The target is a STAS-like domain-containing protein from Limosilactobacillus.

Target sequence: MKKIIVKDLIKSDSATSPEKAEPLYNALVESVNNEEKVSVDFSNLVTITTAFFNSSIGKLYSTYSADTLNKFIKLDGKTLTTLQFDKLKLVMQNAKSKLSENDIQEEID

Starting nanobody, numbered sequentially along its chain: QVQLVESGGGLVQAGGSLRLSCAASGSGGMIIYRGWYRQAPGKQRELVAAILLLGSIFYADSVKGRFTLSRDNAKNTVYLQMNSLKPEDTAVYYCNVNGKKDYWGQGTQVTVSS

Modelled complex:
């Protein structure tokens, strides 16, 4: 299984912006399109923001089904702190419901 | 609406093992995460272990290497295997499932005697 070390990929210990998330997003899209399994390692990041998670991980749900993503992408949760895991959880909740704050009022139950 | 049925708690000596089960039924939308929290007397409820989408499994530092979270999708059941139990693991353990909203079990008591 291929392994992506986020700190190495973004060349920073601060995973803070959509622009920094782009290399991770593109690598995951490539892996899914090539039907290659990949594991994501979040070790040694000082900061990870919800913007980073949303633009790298959450964004995938706009293009791919949850079943497809579950087949090829594994997030290594043991490399996250509790705070970072909580941020990822919030992003996943929003992404699966296809919600942003702007879209909540338009969501059909 | 999701109904959660917890089982597997009990009394065990230090060093022993228990396996908790949480069977889910009903309709709660797509499940975001499933896991276990615990609450000891006089303390706040704390996350013990959870599985999130994309295979992301989290363990609290205090249980890493001793507890294993697993699931059986065919049975809609999550298991917490608790090995090398210590008196400080004594707590009420709550199953937690998040779908459209947070769902909680009634809790199962785990007591570890020294």
């Amino acid at each position: 299984m291929k392994k992506i070390i986020v700190k190495d990929l973004i060349k920073s210990d601060s995973a803070t912006s959509p622009e920094k998330a782009e290399p991770l997003y593109n690598a995951l899209v490539e892996s899914v399109n090539n039907e290659e399994k990949v594991s994501v390692d979040f070790s040694n990041l000082v900061t990870i923001t919800t913007a980073f998670f949303n633009s790298s991980i959450g964004k995938l749900y706009s293009t791919y089904s949850a079943d497809t993503l579950n087949k090829f992408i594994k997030l290594d949760g043991k490399t996250l702190t509790t705070l970072q895991f909580d941020k990822l959880k919030l992003v996943m909740q929003n992404a699966k419901s296809k919600l942003s704050e702007n879209d909540i009022q338009e969501e059909i139950d | 609406q999701v109904q959660l049925v917890e089982s597997g708690g009990g009394l065990v000596q230090a060093g022993g093992s228990l396996r908790l089960s949480c069977a889910a039924s009903g309709s709660g939308g797509m499940i975001i995460y499933r896991g276990w929290y615990r609450q000891a007397p006089g303390k706040q409820r704390e996350l013990v272990a959870a599985i999130l989408l994309l295979g992301s499994i989290f363990y609290a530092d205090s249980v890493k290497g001793r507890f294993t979270l697993s699931r059986d999708n065919a049975k809609n059941t999550v298991y917490l295997q608790m090995n090398s139990l210590k008196p400080e693991d004594t707590a009420v353990y709550y199953c937690n499932v998040n779908g459209k909203k947070d769902y909680w079990g009634q809790g199962t008591q785990v007591t570890v005697s020294s």

All structures and outcomes here are computed predictions, and none has been tested by experiment.

The first step is Tyr33→Arg, in the binder's CDR1, where the tyrosine packs against target Lys89. Predicted affinity falls far below that of the starting design, which remains the baseline. No reliable pose emerges. Arginine probably suffers both from lacking the ring and from bringing a positive charge near the lysine.

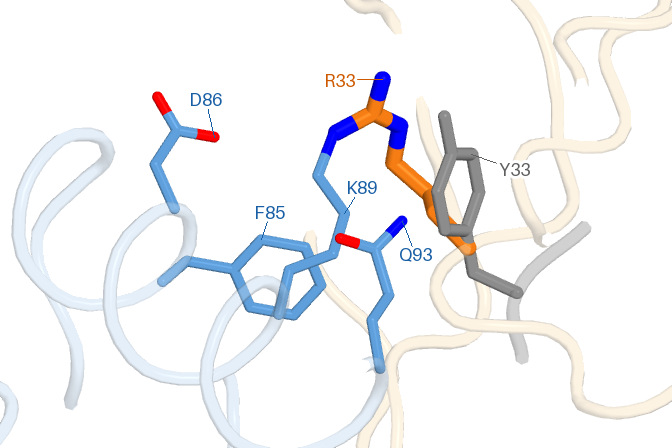
Tyr33→Arg laid onto the earlier pose near target Phe85, Asp86, Lys89 and Gln93, with the old side chain gray, the new one orange and target residues blue. Throughout, dashed lines are the polar contacts of just the one model drawn; the discussion ignores those that don't recur across predictions.

Leu53→Tyr alters a CDR2 residue that rests against target Tyr61. This variant is expected to bind much worse and is dropped. Its placement on the target is uncertain, but the rigid ring may need more room than the site offers.

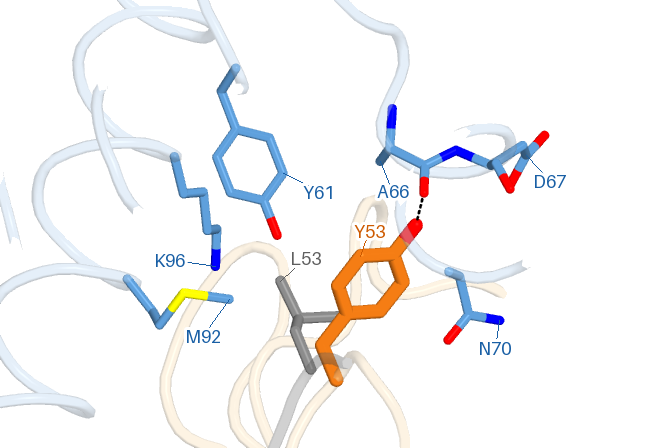
Leu53→Tyr near target Tyr61, Asn70, Met92 and Lys96.

Leu53→Trp replaces the same leucine beside target Tyr61. Modelled binding deteriorates sharply, and leucine stays. Again there is no dependable pose, and the two results together suggest that large aromatics fit poorly here.

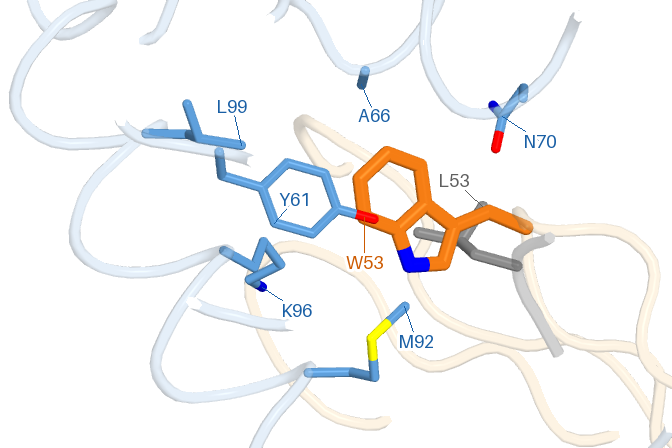
Leu53→Trp near target Tyr61, Met92, Lys96 and Leu99.

Leu52→Ile changes a CDR2 side chain lying against target Phe85, Leu88, Lys89 and Met92. The variant is predicted to underperform the baseline and is set aside. Its pose is unresolved. Isoleucine is as large as leucine but branches nearer the backbone, so shape probably matters on this helical surface.

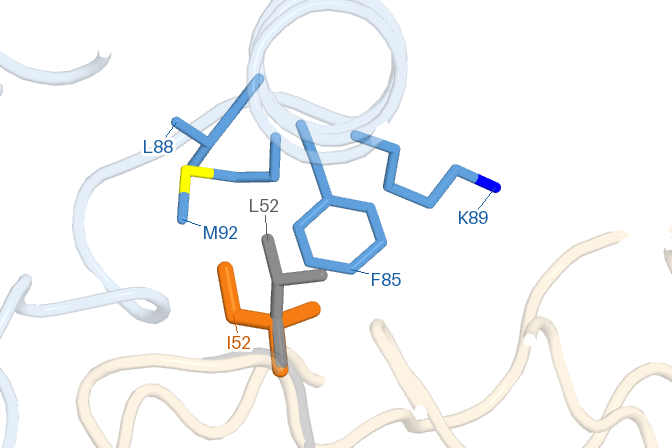
Leu52→Ile near target Phe85, Leu88, Lys89 and Met92.

Met30→Arg replaces a CDR1 methionine that touches target Ala66 and Lys96. The prediction suggests better binding, and this design becomes the baseline. Arg30 forms a salt bridge with target Asp103, while binder Tyr33 and Leu47 gain contact with target Phe85. The charge pair is a likely contributor, though the added packing may share the credit.

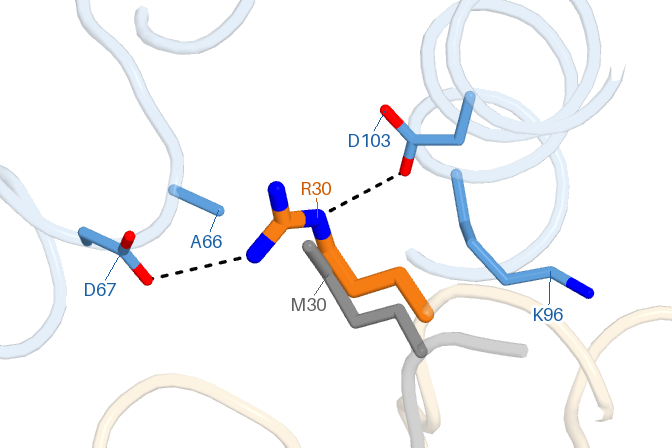
Met30→Arg near target Ala66, Asp67, Lys96 and Asp103.

Tyr33→Glu removes a ring that now lies against both Phe85 and Lys89 of the target. Expected affinity declines steeply, so tyrosine is kept. The variant cannot be placed with confidence. Glutamate could in principle pair with the lysine, but the poor showing of both charges suggests that the ring's packing is what counts.

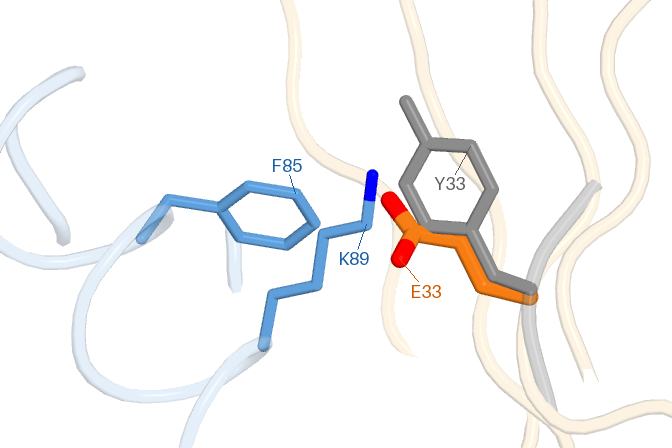
Tyr33→Glu laid onto the earlier pose near target Phe85 and Lys89.

Phe58→His alters a CDR2 residue in contact with target Thr81, Thr82 and Phe85. With histidine in place, the binder is predicted to bind better, and the change joins Arg30 in the baseline. Histidine preserves that packing and adds hydrogen bonds to target Thr82 and the backbone of target Gly77, although binder Leu47 loses touch with Phe85. A ring bearing nitrogens appears to suit this partly polar patch.

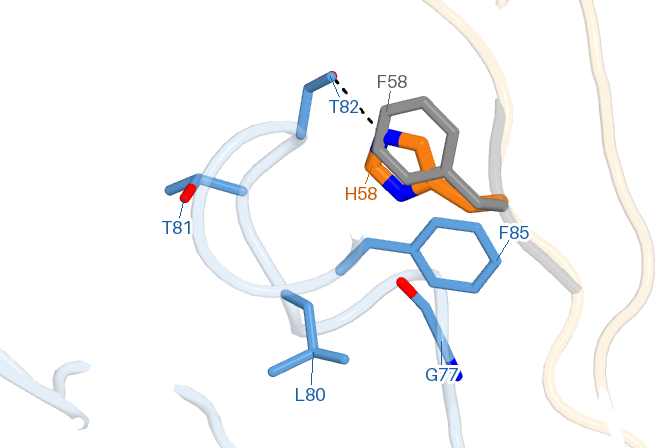
Phe58→His near target Gly77, Leu80, Thr81, Thr82 and Phe85.

Gly55→Asp adds a side chain in CDR2, where glycine only grazes target Lys74 and Leu75. Computed binding improves over the baseline, and the change is carried forward. Asp55 lies against Lys74 and forms a salt bridge with it, and binder Ser56 picks up packing against Leu75. The gain probably comes from giving the lysine an oppositely charged partner.

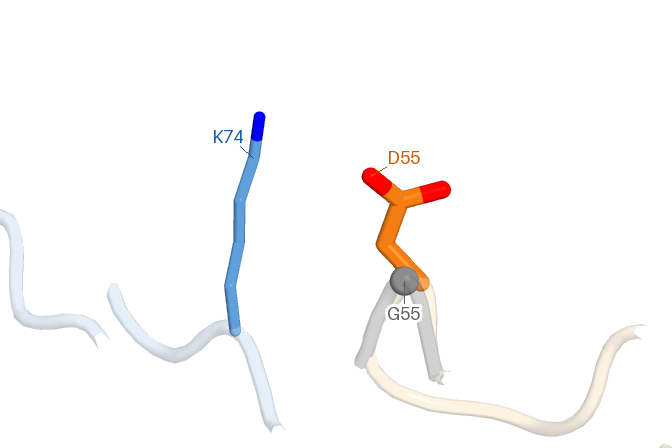
Gly55→Asp beside target Lys74.

Ser56→Trp replaces a CDR2 serine that touches target Leu75 and hydrogen-bonds to its backbone. The variant is predicted to fall well short of the baseline and is discarded. Tryptophan reaches target Phe42, Leu75, Asp76, Gly77, Leu80, Leu88 and Met92, but the binder shifts. Despite fresh contacts with target Lys96 and Phe85, binder Leu54 leaves target Met92, and binder Ile57 and His58 lose their hydrogen bonds to the backbone of target Lys78 and Gly77, respectively. The ring seems to make room for itself at its neighbors' expense.

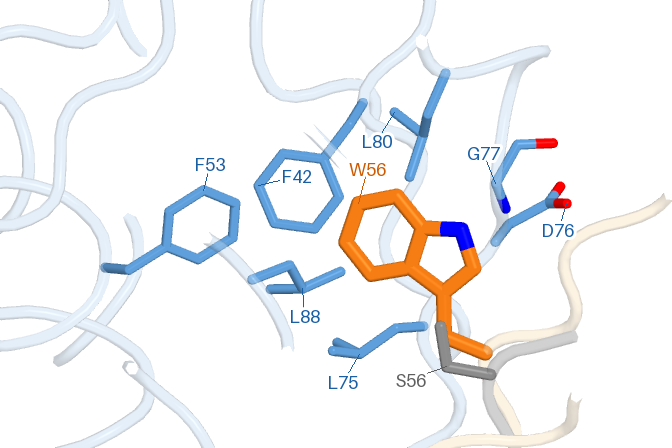
Ser56→Trp near target Phe42, Leu75, Gly77, Leu80 and Leu88.

Leu54→Phe changes a CDR2 residue nestled among target Leu69, Asn70, Ile73, Leu75 and Met92, with its backbone hydrogen-bonded to Asn70 and Leu75. The prediction points to much poorer binding, and leucine is retained. Phenylalanine keeps those hydrogen bonds and extends to target Ile57 and Tyr61. However, binder Ile32, Leu53 and Tyr59 lose contact with target Gln93, Met92 and Lys78, respectively. The pocket seems to favor leucine's shape, with the larger ring disturbing the surrounding fit.

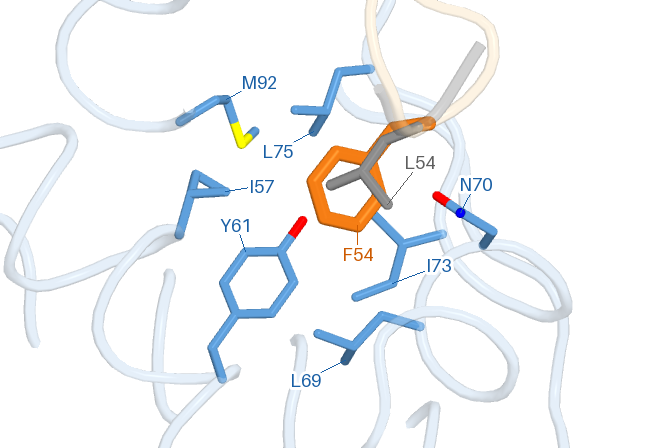
Leu54→Phe near target Ile57, Tyr61, Leu69, Ile73, Leu75 and Met92.

Ile32→Ala shortens a CDR1 side chain that meets target Met92, Gln93 and Lys96. Predicted affinity drops below the baseline, which stands. Alanine still touches Gln93 and Lys96 but no longer reaches Met92. New contacts from binder Arg30, Tyr33 and Tyr37 apparently do not make up for that hydrophobic packing.

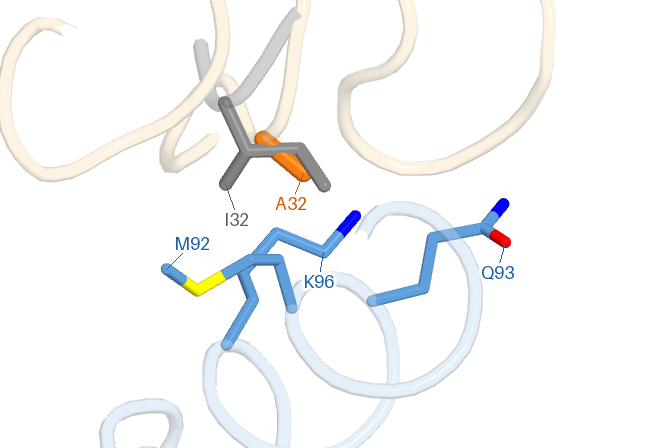
Ile32→Ala near target Met92, Gln93 and Lys96.

Ser27→Thr adds a methyl group to a CDR1 residue touching target Ile108. The variant is expected to bind about as well as the baseline and is not adopted. Threonine makes no lasting contact with the target, and binder Ile32 loses target Gln93, so neither of the lost contacts seems to matter much.

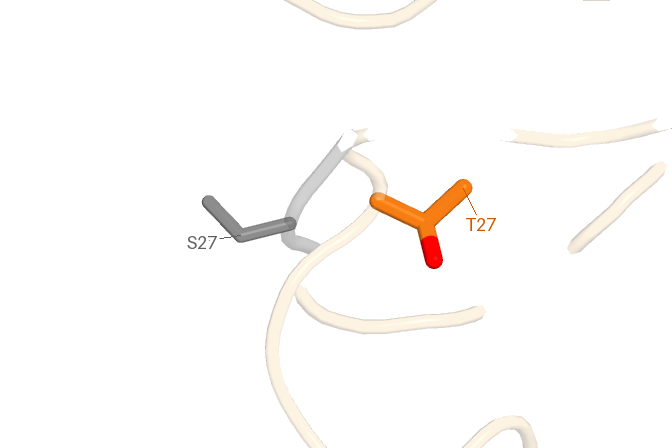
Ser27→Thr with the old binder laid onto the new pose and no target residue close enough to draw.

Leu52→Phe returns to the leucine set against target Phe85, Leu88, Lys89 and Met92. Modelled binding weakens greatly, and the baseline is unchanged. No trustworthy pose is found. Taken with the isoleucine result, this suggests that the site needs leucine's particular shape as well as its hydrophobicity.

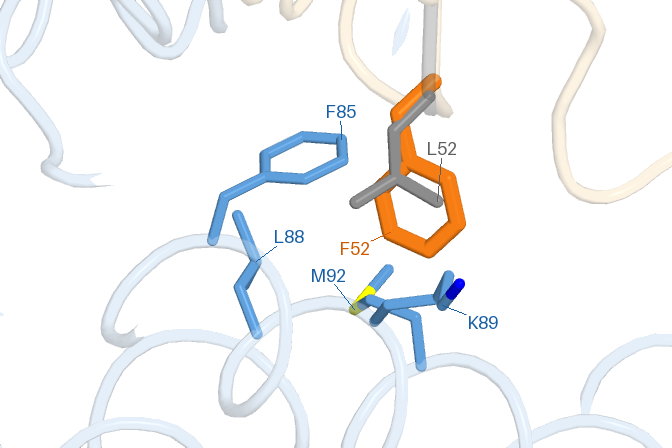
Leu52→Phe near target Phe85, Leu88, Lys89 and Met92.

Leu54→Ile moves the branch point of the side chain held by target Leu69, Asn70, Ile73, Leu75 and Met92. The variant is expected to trail the baseline by a wide margin and is dropped. With the pose uncertain, contacts cannot explain the result, but isoleucine, like phenylalanine, may be the wrong shape for the pocket.

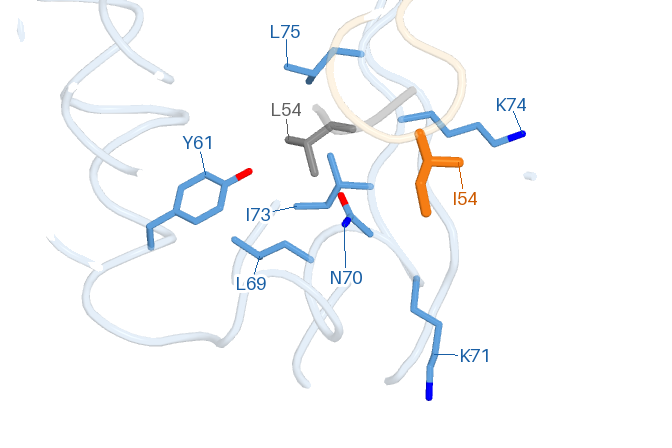
Leu54→Ile laid onto the earlier pose near target Leu69, Asn70, Ile73 and Leu75.

Ser27→Pro puts a backbone-constraining residue in place of the serine by target Ile108. The prediction suggests essentially unchanged binding, and serine stays. Like threonine, proline has no persistent target contact, which implies that this position is peripheral.

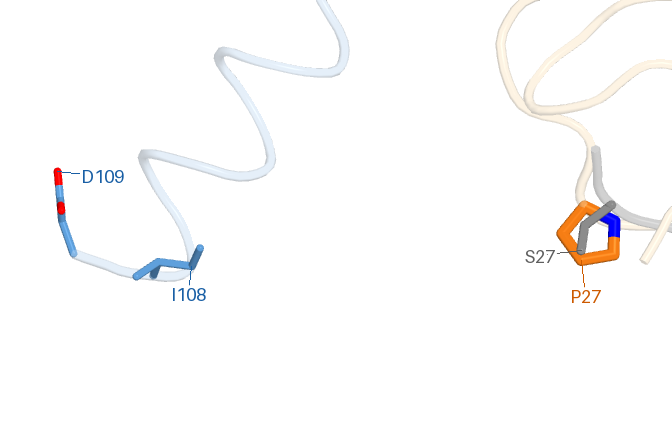
Ser27→Pro near target Ile108 and Asp109.

Ser56→Ala removes the hydroxyl from the serine that packs and hydrogen-bonds with target Leu75. Predicted affinity stays about level with the baseline, which is kept. Alanine only brushes target Leu75, Gly77, Phe85 and Leu88. Set beside the tryptophan result, this suggests that small size matters more here than the hydrogen bond.

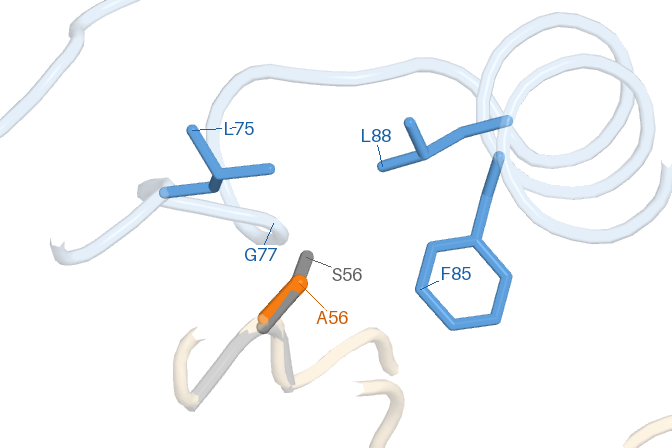
Ser56→Ala near target Leu75, Gly77, Phe85 and Leu88.

The best design carries Met30→Arg/Gly55→Asp/Phe58→His. It has a confidently modelled interface and is predicted to bind far better than the starting nanobody.

Final sequence: QVQLVESGGGLVQAGGSLRLSCAASGSGGRIIYRGWYRQAPGKQRELVAAILLLDSIHYADSVKGRFTLSRDNAKNTVYLQMNSLKPEDTAVYYCNVNGKKDYWGQGTQVTVSS

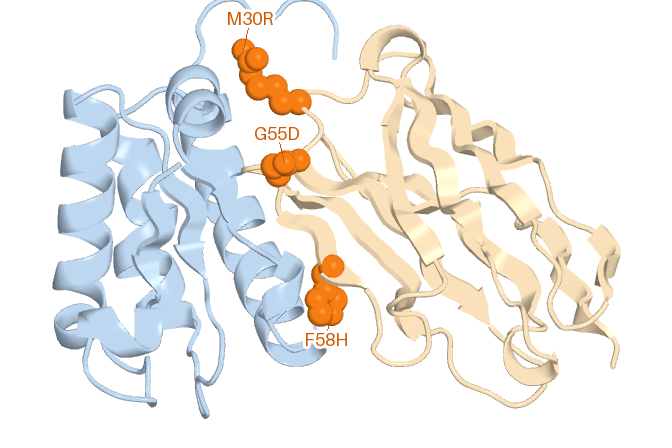
The whole final complex, with the target pale blue, the binder pale orange and the side chains that differ from the start as orange spheres.

Against this target, the predictions favor a closely fitted hydrophobic core supplied mostly by CDR2. Binder positions 52 and 54 prefer leucine, the first against the helix bearing target Phe85, Leu88 and Met92, the second among target Leu69, Ile73 and Leu75. Binder Leu53 and Ile32 add aliphatic packing on target Met92, and Tyr33 lays a ring against target Phe85 and Lys89. The backbone of binder Leu54 and Ile57 hydrogen-bonds to that of target Leu75 and Lys78, respectively.

Around this core, the predictions favor polar side chains with suitable partners: aspartate at binder position 55 for target Lys74, and histidine at 58 for target Thr82 and the nearby backbone. Arginine is favored at 30, although its salt bridge to target Asp103 is not a steady feature of the final model. Position 56 does best kept small, while 27 tolerates threonine or proline. The changes predicted to weaken binding, and so to avoid, are bulky aromatics at 52, 53, 54 or 56, isoleucine at 52 or 54, either charge at 33, and shortening 32 to alanine.